# A nanobody at the acidic helices of CcbP

Our starting design is a nanobody whose CDR loops rest against a largely helical, acidic face of CcbP, a calcium-binding protein from Anabaena. Every structure and binding effect here is computed, and none is measured.

Target sequence: MPRRVREDPAREDRILFEIVVDAYNETERAMSWYYYLQDKLKLPFTAKCRLPRAASPTTTHLEVVVLAMAPEDECMSEVHVIAKAGRSKLTVPLEQLECLSEDSESRQAVSDWHYWRARGYMY

Starting nanobody: EVQLQASGGGLVQAGGSLRLSCAASRSIASMRSMGWYRQAPGKQRELVASIKLFGTIDYPDSVKGRFAISRDNAENTVYLQMNSLKPEDTAVYYCNTRRFGSSDFWGQGTQVTVSS

In silico complex, binder last:
């Protein structure tokens, strides 16, 4: 188990009372996160994608452009986005992305998702 | 960034009906909730009806059984059907939307006056 981040009361309140407040099961919690992110993310935005395994000794991250949320049915275990790396489009877990957007609401929304995942919370 | 336009208010006799409409400038299909509130002179704004994304509908006891909220996602419009109106229902009615992780957006009010 990766080390959990410390609890952040302001972020806990936002999640509890503004994101998952109306959800009663795993599917509804997943959809709540989906629509929160879909609404808050100003698309497209640039991000750094951690490679699942090193593709080259000289490269630690891949710069991508996030184009869209992945379809809802691909987000029921964790949030995925559709990103462009050069000419290729790929579906990437949002957890693997460092958001480089200048939009503060976009940065906060990605940070909220990273916090949820880092805390080990389940849908 | 969401504009809401409420309409359908007016003068009606007690026992009558009115239907309020609230048109949104954006898709309502993914809104966390849509709702109607009312405020009479000298009183606090109070919830009249809400409909949430996952289908939960809430009414206060004062209107339950008489009012019905519904939405039409294709027209981005939320409705409030008000039946068996009483003079106590006289108020300015406001529609509202709540997005996930956001503050509320409010429409302009529409006056409902129920004469005895």
């Amino acid at each position: 188990m990766p080390r959990r981040v410390r609890e952040d009361p302001a972020r806990e309140d936002r999640i509890l009372f503004e994101i998952v407040v109306d959800a009663y099961n795993e599917t509804e919690r997943a959809m709540s996160w989906y629509y929160y992110l879909q609404d808050k993310l100003k698309l497209p935005f640039t991000a750094k994608c951690r490679l699942p395994r090193a593709a080259s000794p000289t490269t630690t991250h891949l710069e991508v452009v996030v184009l869209a949320m992945a379809p809802e049915d691909e987000c029921m275990s964790e949030v995925h986005v559709i990103a462009k790396a050069g000419r290729s489009k790929l579906t990437v877990p949002l957890e693997q992305l460092e958001c480089l957007s200048e939009d503060s609401e976009s940065r906060q929304a990605v940070s909220d998702w990273h916090y949820w995942r880092a805390r080990g919370y389940m849908y | 960034e969401v504009q809401l336009q409420a309409s359908g208010g007016g003068l009606v006799q007690a026992g009558g009906s009115l239907r309020l409409s609230c048109a949104a400038s954006r898709s309502i299909a993914s809104m966390r909730s849509m709702g109607w509130y009312r405020q009479a002179p000298g009183k606090q704004r109070e919830l009249v009806a809400s409909i949430k994304l996952f289908g939960t509908i809430d009414y206060p006891d004062s209107v339950k059984g008489r009012f019905a909220i519904s939405r039409d996602n294709a027209e981005n419009t939320v409705y409030l059907q008000m039946n068996s109106l009483k003079p106590e229902d006289t108020a300015v009615y406001y529609c509202n939307t709540r997005r996930f992780g956001s503050s509320d957006f409010w429409g302009q009010g529409t006056q409902v006056t129920v004469s005895s």

Numbering runs sequentially along each chain, without an antibody scheme. In CDR3, the binder's Phe100 nestles among the target's Ile19, Ser32, Tyr35 and Tyr36. In CDR2, Phe54 lies against the target's Glu28 and Met31. Around these rings, the binder's Arg32 and Lys52 pair with the target's Asp22, and its Arg99 with Asp39.

Each round mutates the current lead, the best design so far, beginning with this one.

## The polar contacts of CDR1 and CDR3

Round one combines R32L and S102Y. Besides its salt bridge, Arg32 touches the target's Val21 and hydrogen-bonds to the Phe17 backbone, while Ser102 hydrogen-bonds to the target's Lys40. Predicted binding is greatly weakened relative to the current lead, and no reliable pose emerges. Leucine offers neither charge nor side-chain hydrogen bonds, a plausible cost, though the bulky tyrosine may contribute.

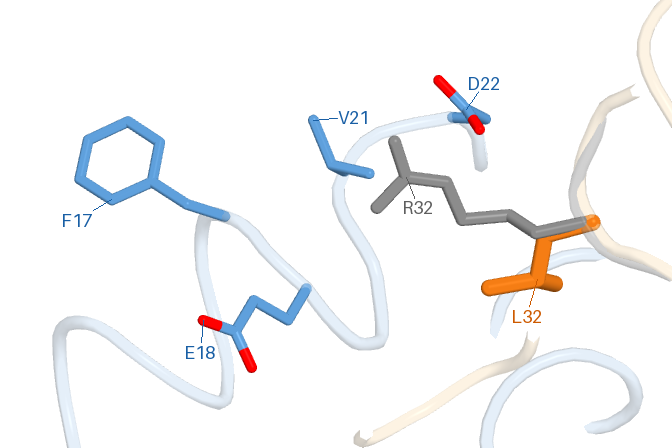
R32L laid onto the earlier pose near Phe17, Val21 and Asp22, with the old side chain gray, the new one orange and target residues blue. Here and below, any dashes link polar atoms that lie close in one sampled model; a bond that most other predictions lack is treated as absent in the text.

Round two brings T56S, F100W and S102D. Thr56 grazes the target's Tyr24, Phe100 sits by Tyr35 and Tyr36, and Ser102 bonds to Lys40. The binder is expected to bind less tightly, and its placement is uncertain. Tryptophan may crowd the site, or aspartate may be repelled by nearby acids.

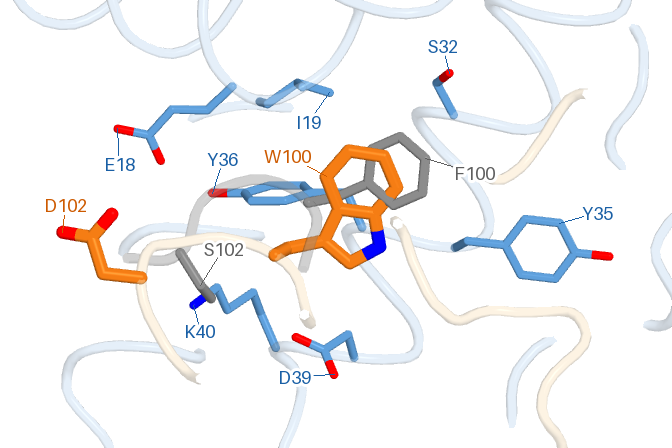
F100W and S102D beside the target's Tyr35, Tyr36, Asp39 and Lys40.

Next come S30I, R32G and F54I, replacing residues that meet the target's Tyr35, Asp22 and Met31, respectively. Together they sharply weaken predicted binding, leaving no trustworthy pose. A charge and a ring disappear at once, so either loss could matter.

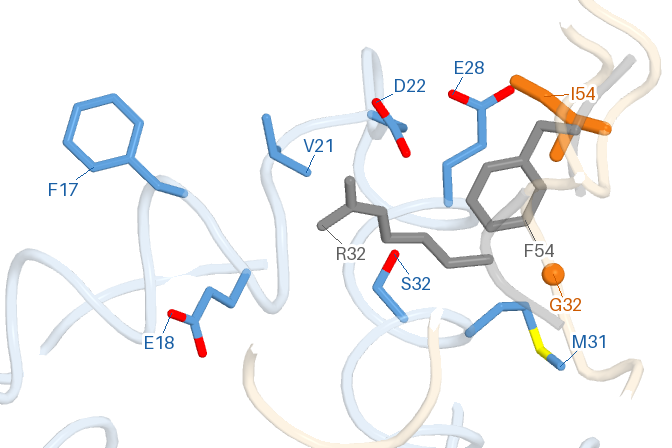
R32G and F54I laid onto the earlier pose near the target's Asp22, Glu28 and Met31.

Round four pairs A29K with R99T. Ala29 has no steady partner, and Arg99 forms its salt bridge with the target's Asp39. The prediction improves, and this becomes the current lead. Lys29 reaches the target's Glu72, while Thr99 keeps Asp39 through a hydrogen bond. The new charge pair may outweigh the lost one, though neither mutation is tested alone. Elsewhere, Arg32 loses Val21, Phe100 loses Ile19, and Gly101 gives up its backbone bond to the target's Glu18.

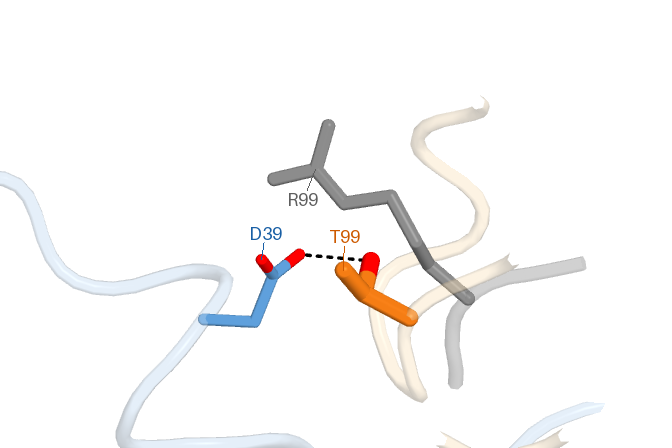
R99T beside the target's Asp39.

Now consider R32Y with T99N. Arg32 currently bonds to the target's Asp22 and the Glu18 backbone, and Thr99 to Asp39. This variant is expected to bind far less tightly, and the model cannot place it reliably. Both newcomers can hydrogen-bond, but tyrosine cannot supply a positive charge, which may be the larger loss.

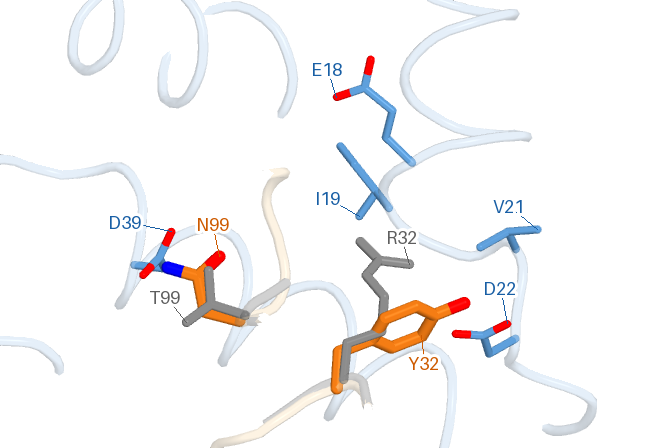
R32Y and T99N laid onto the earlier pose near the target's Glu18, Asp22 and Asp39.

## The surface around Met31 and Tyr35

Round six makes a single mutation, S30Y, where a small serine rests against the target's Tyr35. It weakens predicted binding. The pose shifts, and Tyr30 meets the target's Thr27, Met31, Glu72 and Met76 and hydrogen-bonds to Asp73. The binder's Arg26, Lys29 and Phe54 also gain partners, but Arg32 and Lys52 lose their salt bridges to Asp22. The larger ring seems to win its contacts by pulling the binder off a more valuable site.

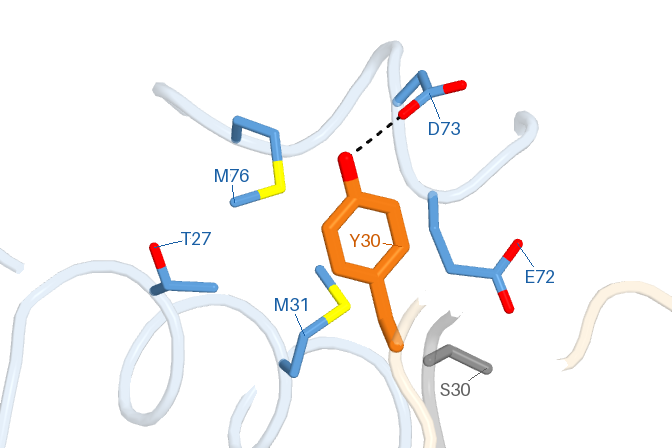
S30Y near the target's Thr27, Met31, Glu72, Asp73 and Met76, with the old binder laid onto the new pose.

Then we have F54E and F100N. Phe54 now covers the target's Asp22, Ala23, Glu28 and Met31, and Phe100 contacts Ser32, Tyr35 and Tyr36. The predicted result is much weaker binding, with no dependable pose. Both rings give way to polar groups, and the glutamate would face like charges.

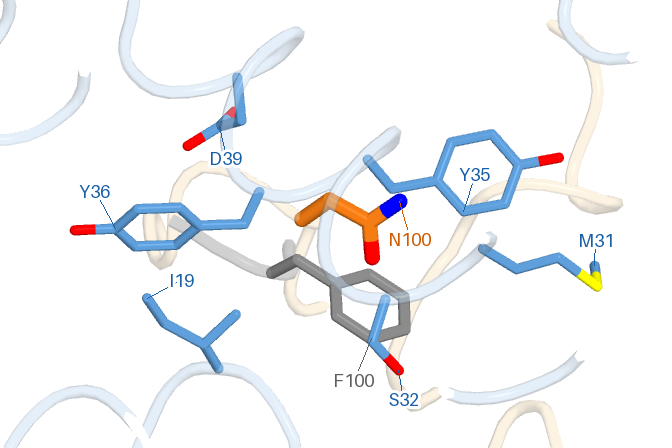
F100N laid onto the earlier pose near the target's Ser32, Tyr35 and Tyr36.

Round eight tries S30V, L53I and S102T. Ser30 and Leu53 lean on the target's Tyr35, and Ser102 brushes Glu18 and Asp39. We expect far looser binding, and the pose is unresolved. All three replacements branch close to the backbone, which might strain the loops, but the contacts offer no clear explanation.

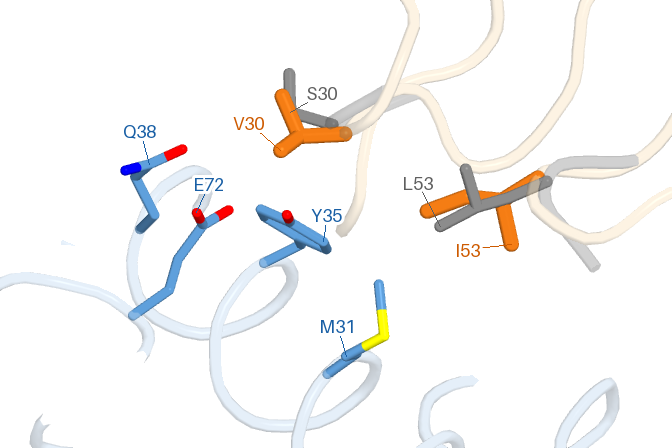
S30V and L53I laid onto the earlier pose near the target's Met31 and Tyr35.

F54W and G101R follow. Phe54 lies against the target's Glu28 and Met31, while the Gly101 backbone hydrogen-bonds to Asp39 and Lys40. The pair greatly weakens modelled binding, and no convincing complex appears. Both add bulk, perhaps where there is little room.

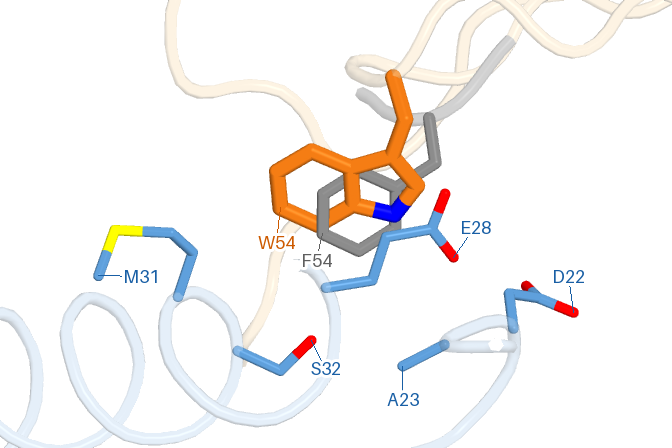
F54W beside the target's Asp22, Ala23, Glu28 and Met31.

Round ten is F54D alone, at the ring that spans the target's Asp22, Ala23, Glu28 and Met31. Binding is predicted to fall far below the current lead's, without a reliable pose. Here we can blame one mutation. Aspartate probably both sacrifices nonpolar contact and repels the neighboring acids.

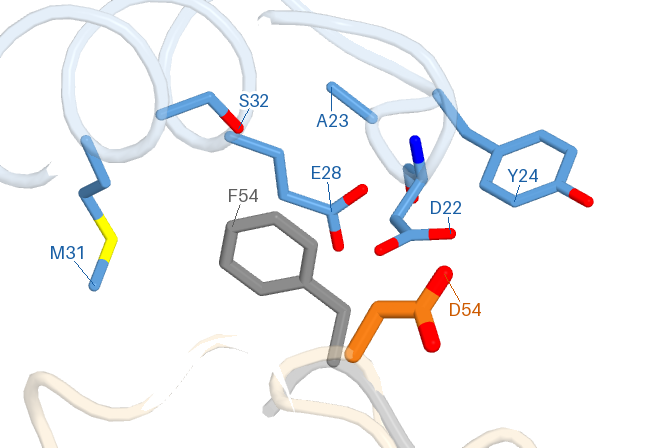
F54D laid onto the earlier pose near the target's Asp22, Glu28 and Met31.

Next, R32N accompanies F100L. Arg32 holds the target's Asp22, and Phe100 lies against Tyr35 and Tyr36. The binder is expected to bind much less tightly, and its position is in doubt. Asparagine is polar but uncharged, and leucine is hydrophobic but has no flat ring, so each may preserve too little.

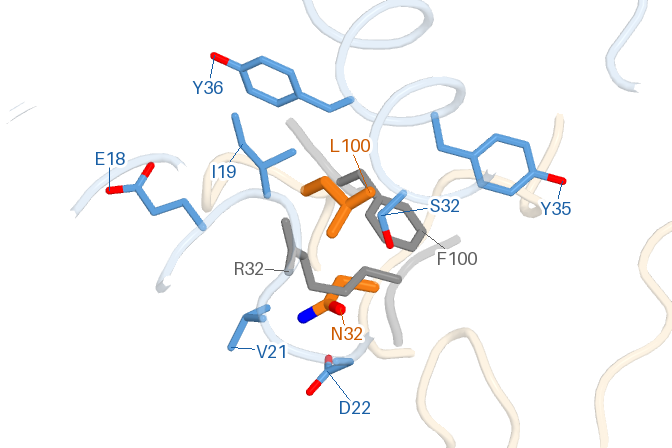
R32N and F100L near the target's Glu18, Asp22, Tyr35 and Tyr36.

Round twelve introduces F54R and F100S, at the rings facing the target's Met31 and its tyrosines. These severely weaken predicted binding, with no credible pose. Arginine might suit the nearby acids, but any such benefit apparently cannot offset losing both rings.

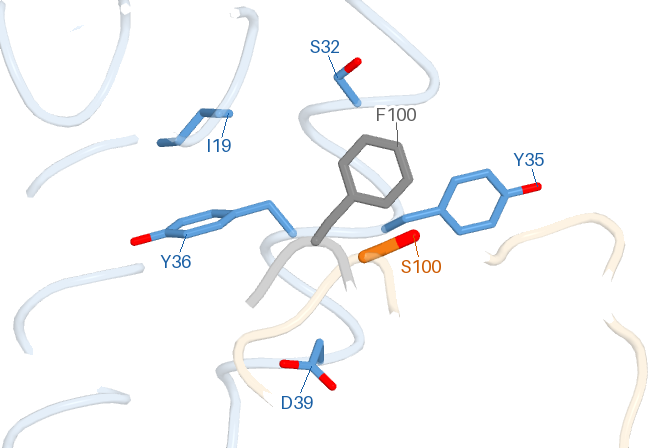
F100S laid onto the earlier pose near the target's Ser32, Tyr35 and Tyr36.

## CDR2 and the loop beside Asp39

Round thirteen combines D58N, S102G and S103T. Asp58 has no stable contact, while Ser102 and Ser103 skim the target's Asp39, and Ser102 also Glu18. Predicted binding improves, and all three enter the current lead. Asn58 still has no partner, and Gly102 and Thr103 only graze Asp39, so contacts don't explain the gain. Shedding a negative charge or freeing the loop might help.

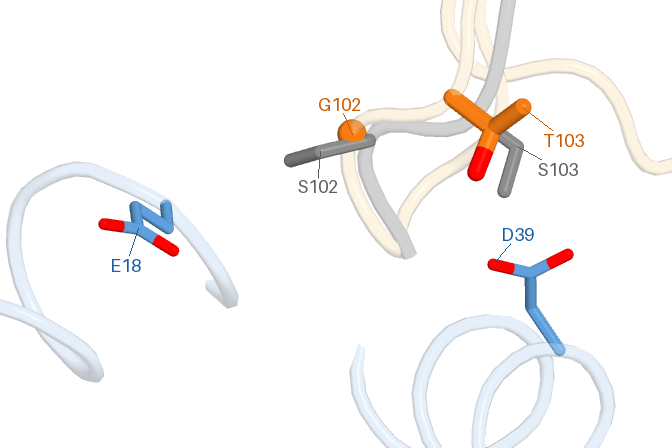
S102G and S103T near the target's Glu18 and Asp39.

Now take F54Y, F100R and G101I. The phenylalanines contact the target's Met31 and Tyr35, respectively, and the Gly101 backbone bonds to Asp39 and Lys40. Much looser binding is expected, and no pose is dependable. Losing the ring at 100 or crowding 101 could account for it, so we cannot judge Tyr54 separately.

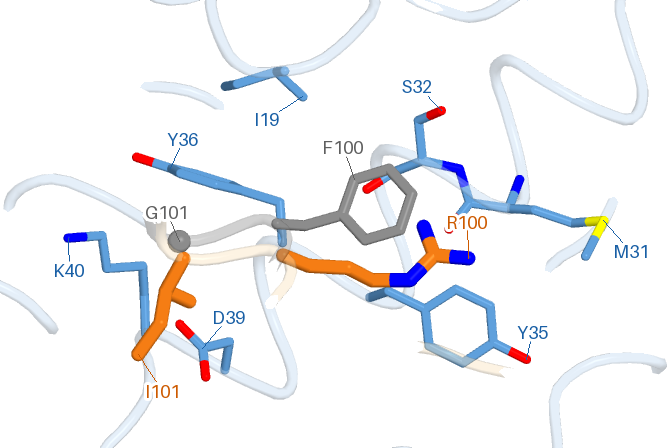
F100R and G101I laid onto the earlier pose near the target's Tyr35, Tyr36, Asp39 and Lys40.

Round fifteen is T99L, replacing the threonine that hydrogen-bonds to the target's Asp39. It strengthens predicted binding and joins the current lead. Leu99 only brushes Glu18 and Asp39, and Gly101 loses its bonds to Asp39 and Lys40. However, the binder's Arg26 now pairs with Asp39, while Arg32 pairs with Glu18 and regains Val21. The benefit seems indirect, coming from how the neighbors settle.

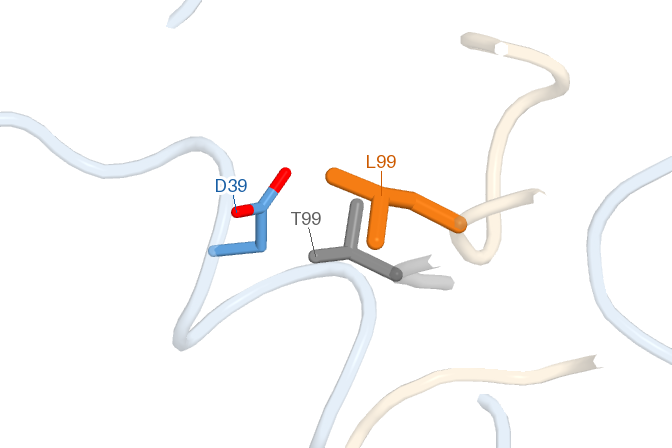
T99L beside the target's Asp39.

Round sixteen pairs L53A with L99M. Leu53 rests on the target's Tyr35, and Leu99 lightly touches Glu18 and Asp39. The prediction improves, making this the current lead. Ala53 has no steady contact, Met99 stays peripheral, and Phe54 loses Asp22, but Lys29 recovers a salt bridge to Glu72 that had lapsed. A small adjustment of the loops may be responsible, though we cannot credit either mutation alone.

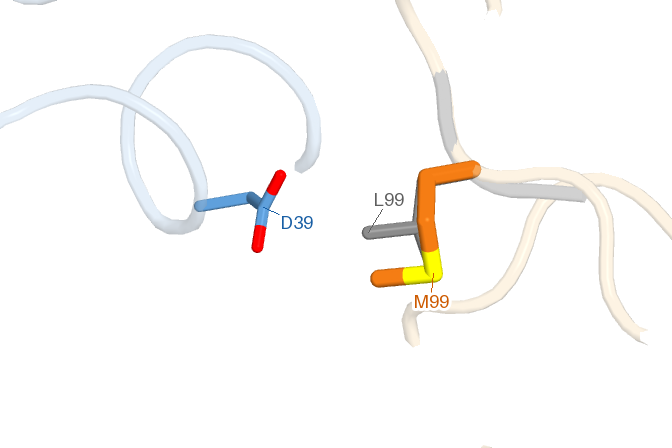
L99M beside the target's Asp39.

## What this target wants

The best design overall carries A29K, L53A, D58N, R99M, S102G and S103T. It is predicted to bind far better than the start, with a confidently modelled interface.

Final nanobody: EVQLQASGGGLVQAGGSLRLSCAASRSIKSMRSMGWYRQAPGKQRELVASIKAFGTINYPDSVKGRFAISRDNAENTVYLQMNSLKPEDTAVYYCNTRMFGGTDFWGQGTQVTVSS

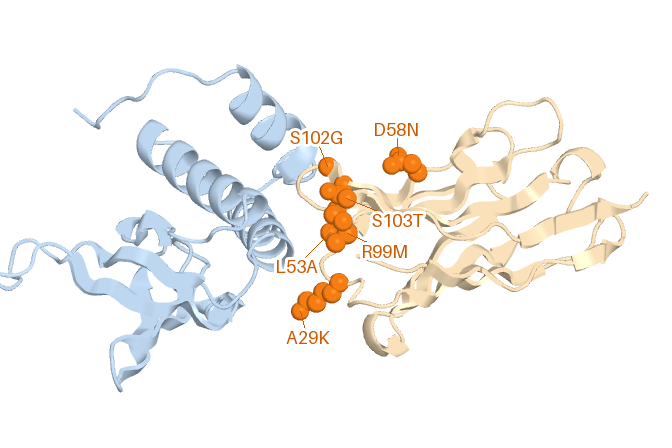
The final complex, with the target pale blue, the binder pale orange and side chains that differ from the start as orange spheres.

The predictions favor an aromatic center ringed by positive charge. Keep the binder's Phe54 against the target's Ala23, Glu28 and Met31, and Phe100 among Ile19, Ser32, Tyr35 and Tyr36. Keep Arg32, which pairs with Glu18 and Asp22. Every variant replacing one of these fares worse, though only F54D is tested alone.

Around them, the binder's Lys52 meets Asp22, Arg26 meets Asp39, Lys29 meets Glu72, and Arg98 meets Glu18. Small residues appear to suit the tight approaches, with Ser30 against the target's Tyr35 and Gly101 bonding to the Glu18 backbone. Thr103 adds a hydrogen bond to the target's Lys40. Position 99 needs no charge, and position 53 can be as small as alanine.

The predictions argue against an acid at 54, bulk at 30 and, less certainly, bulk at 101. They also warn against new contacts that come at the expense of the salt bridges to the target's Asp22.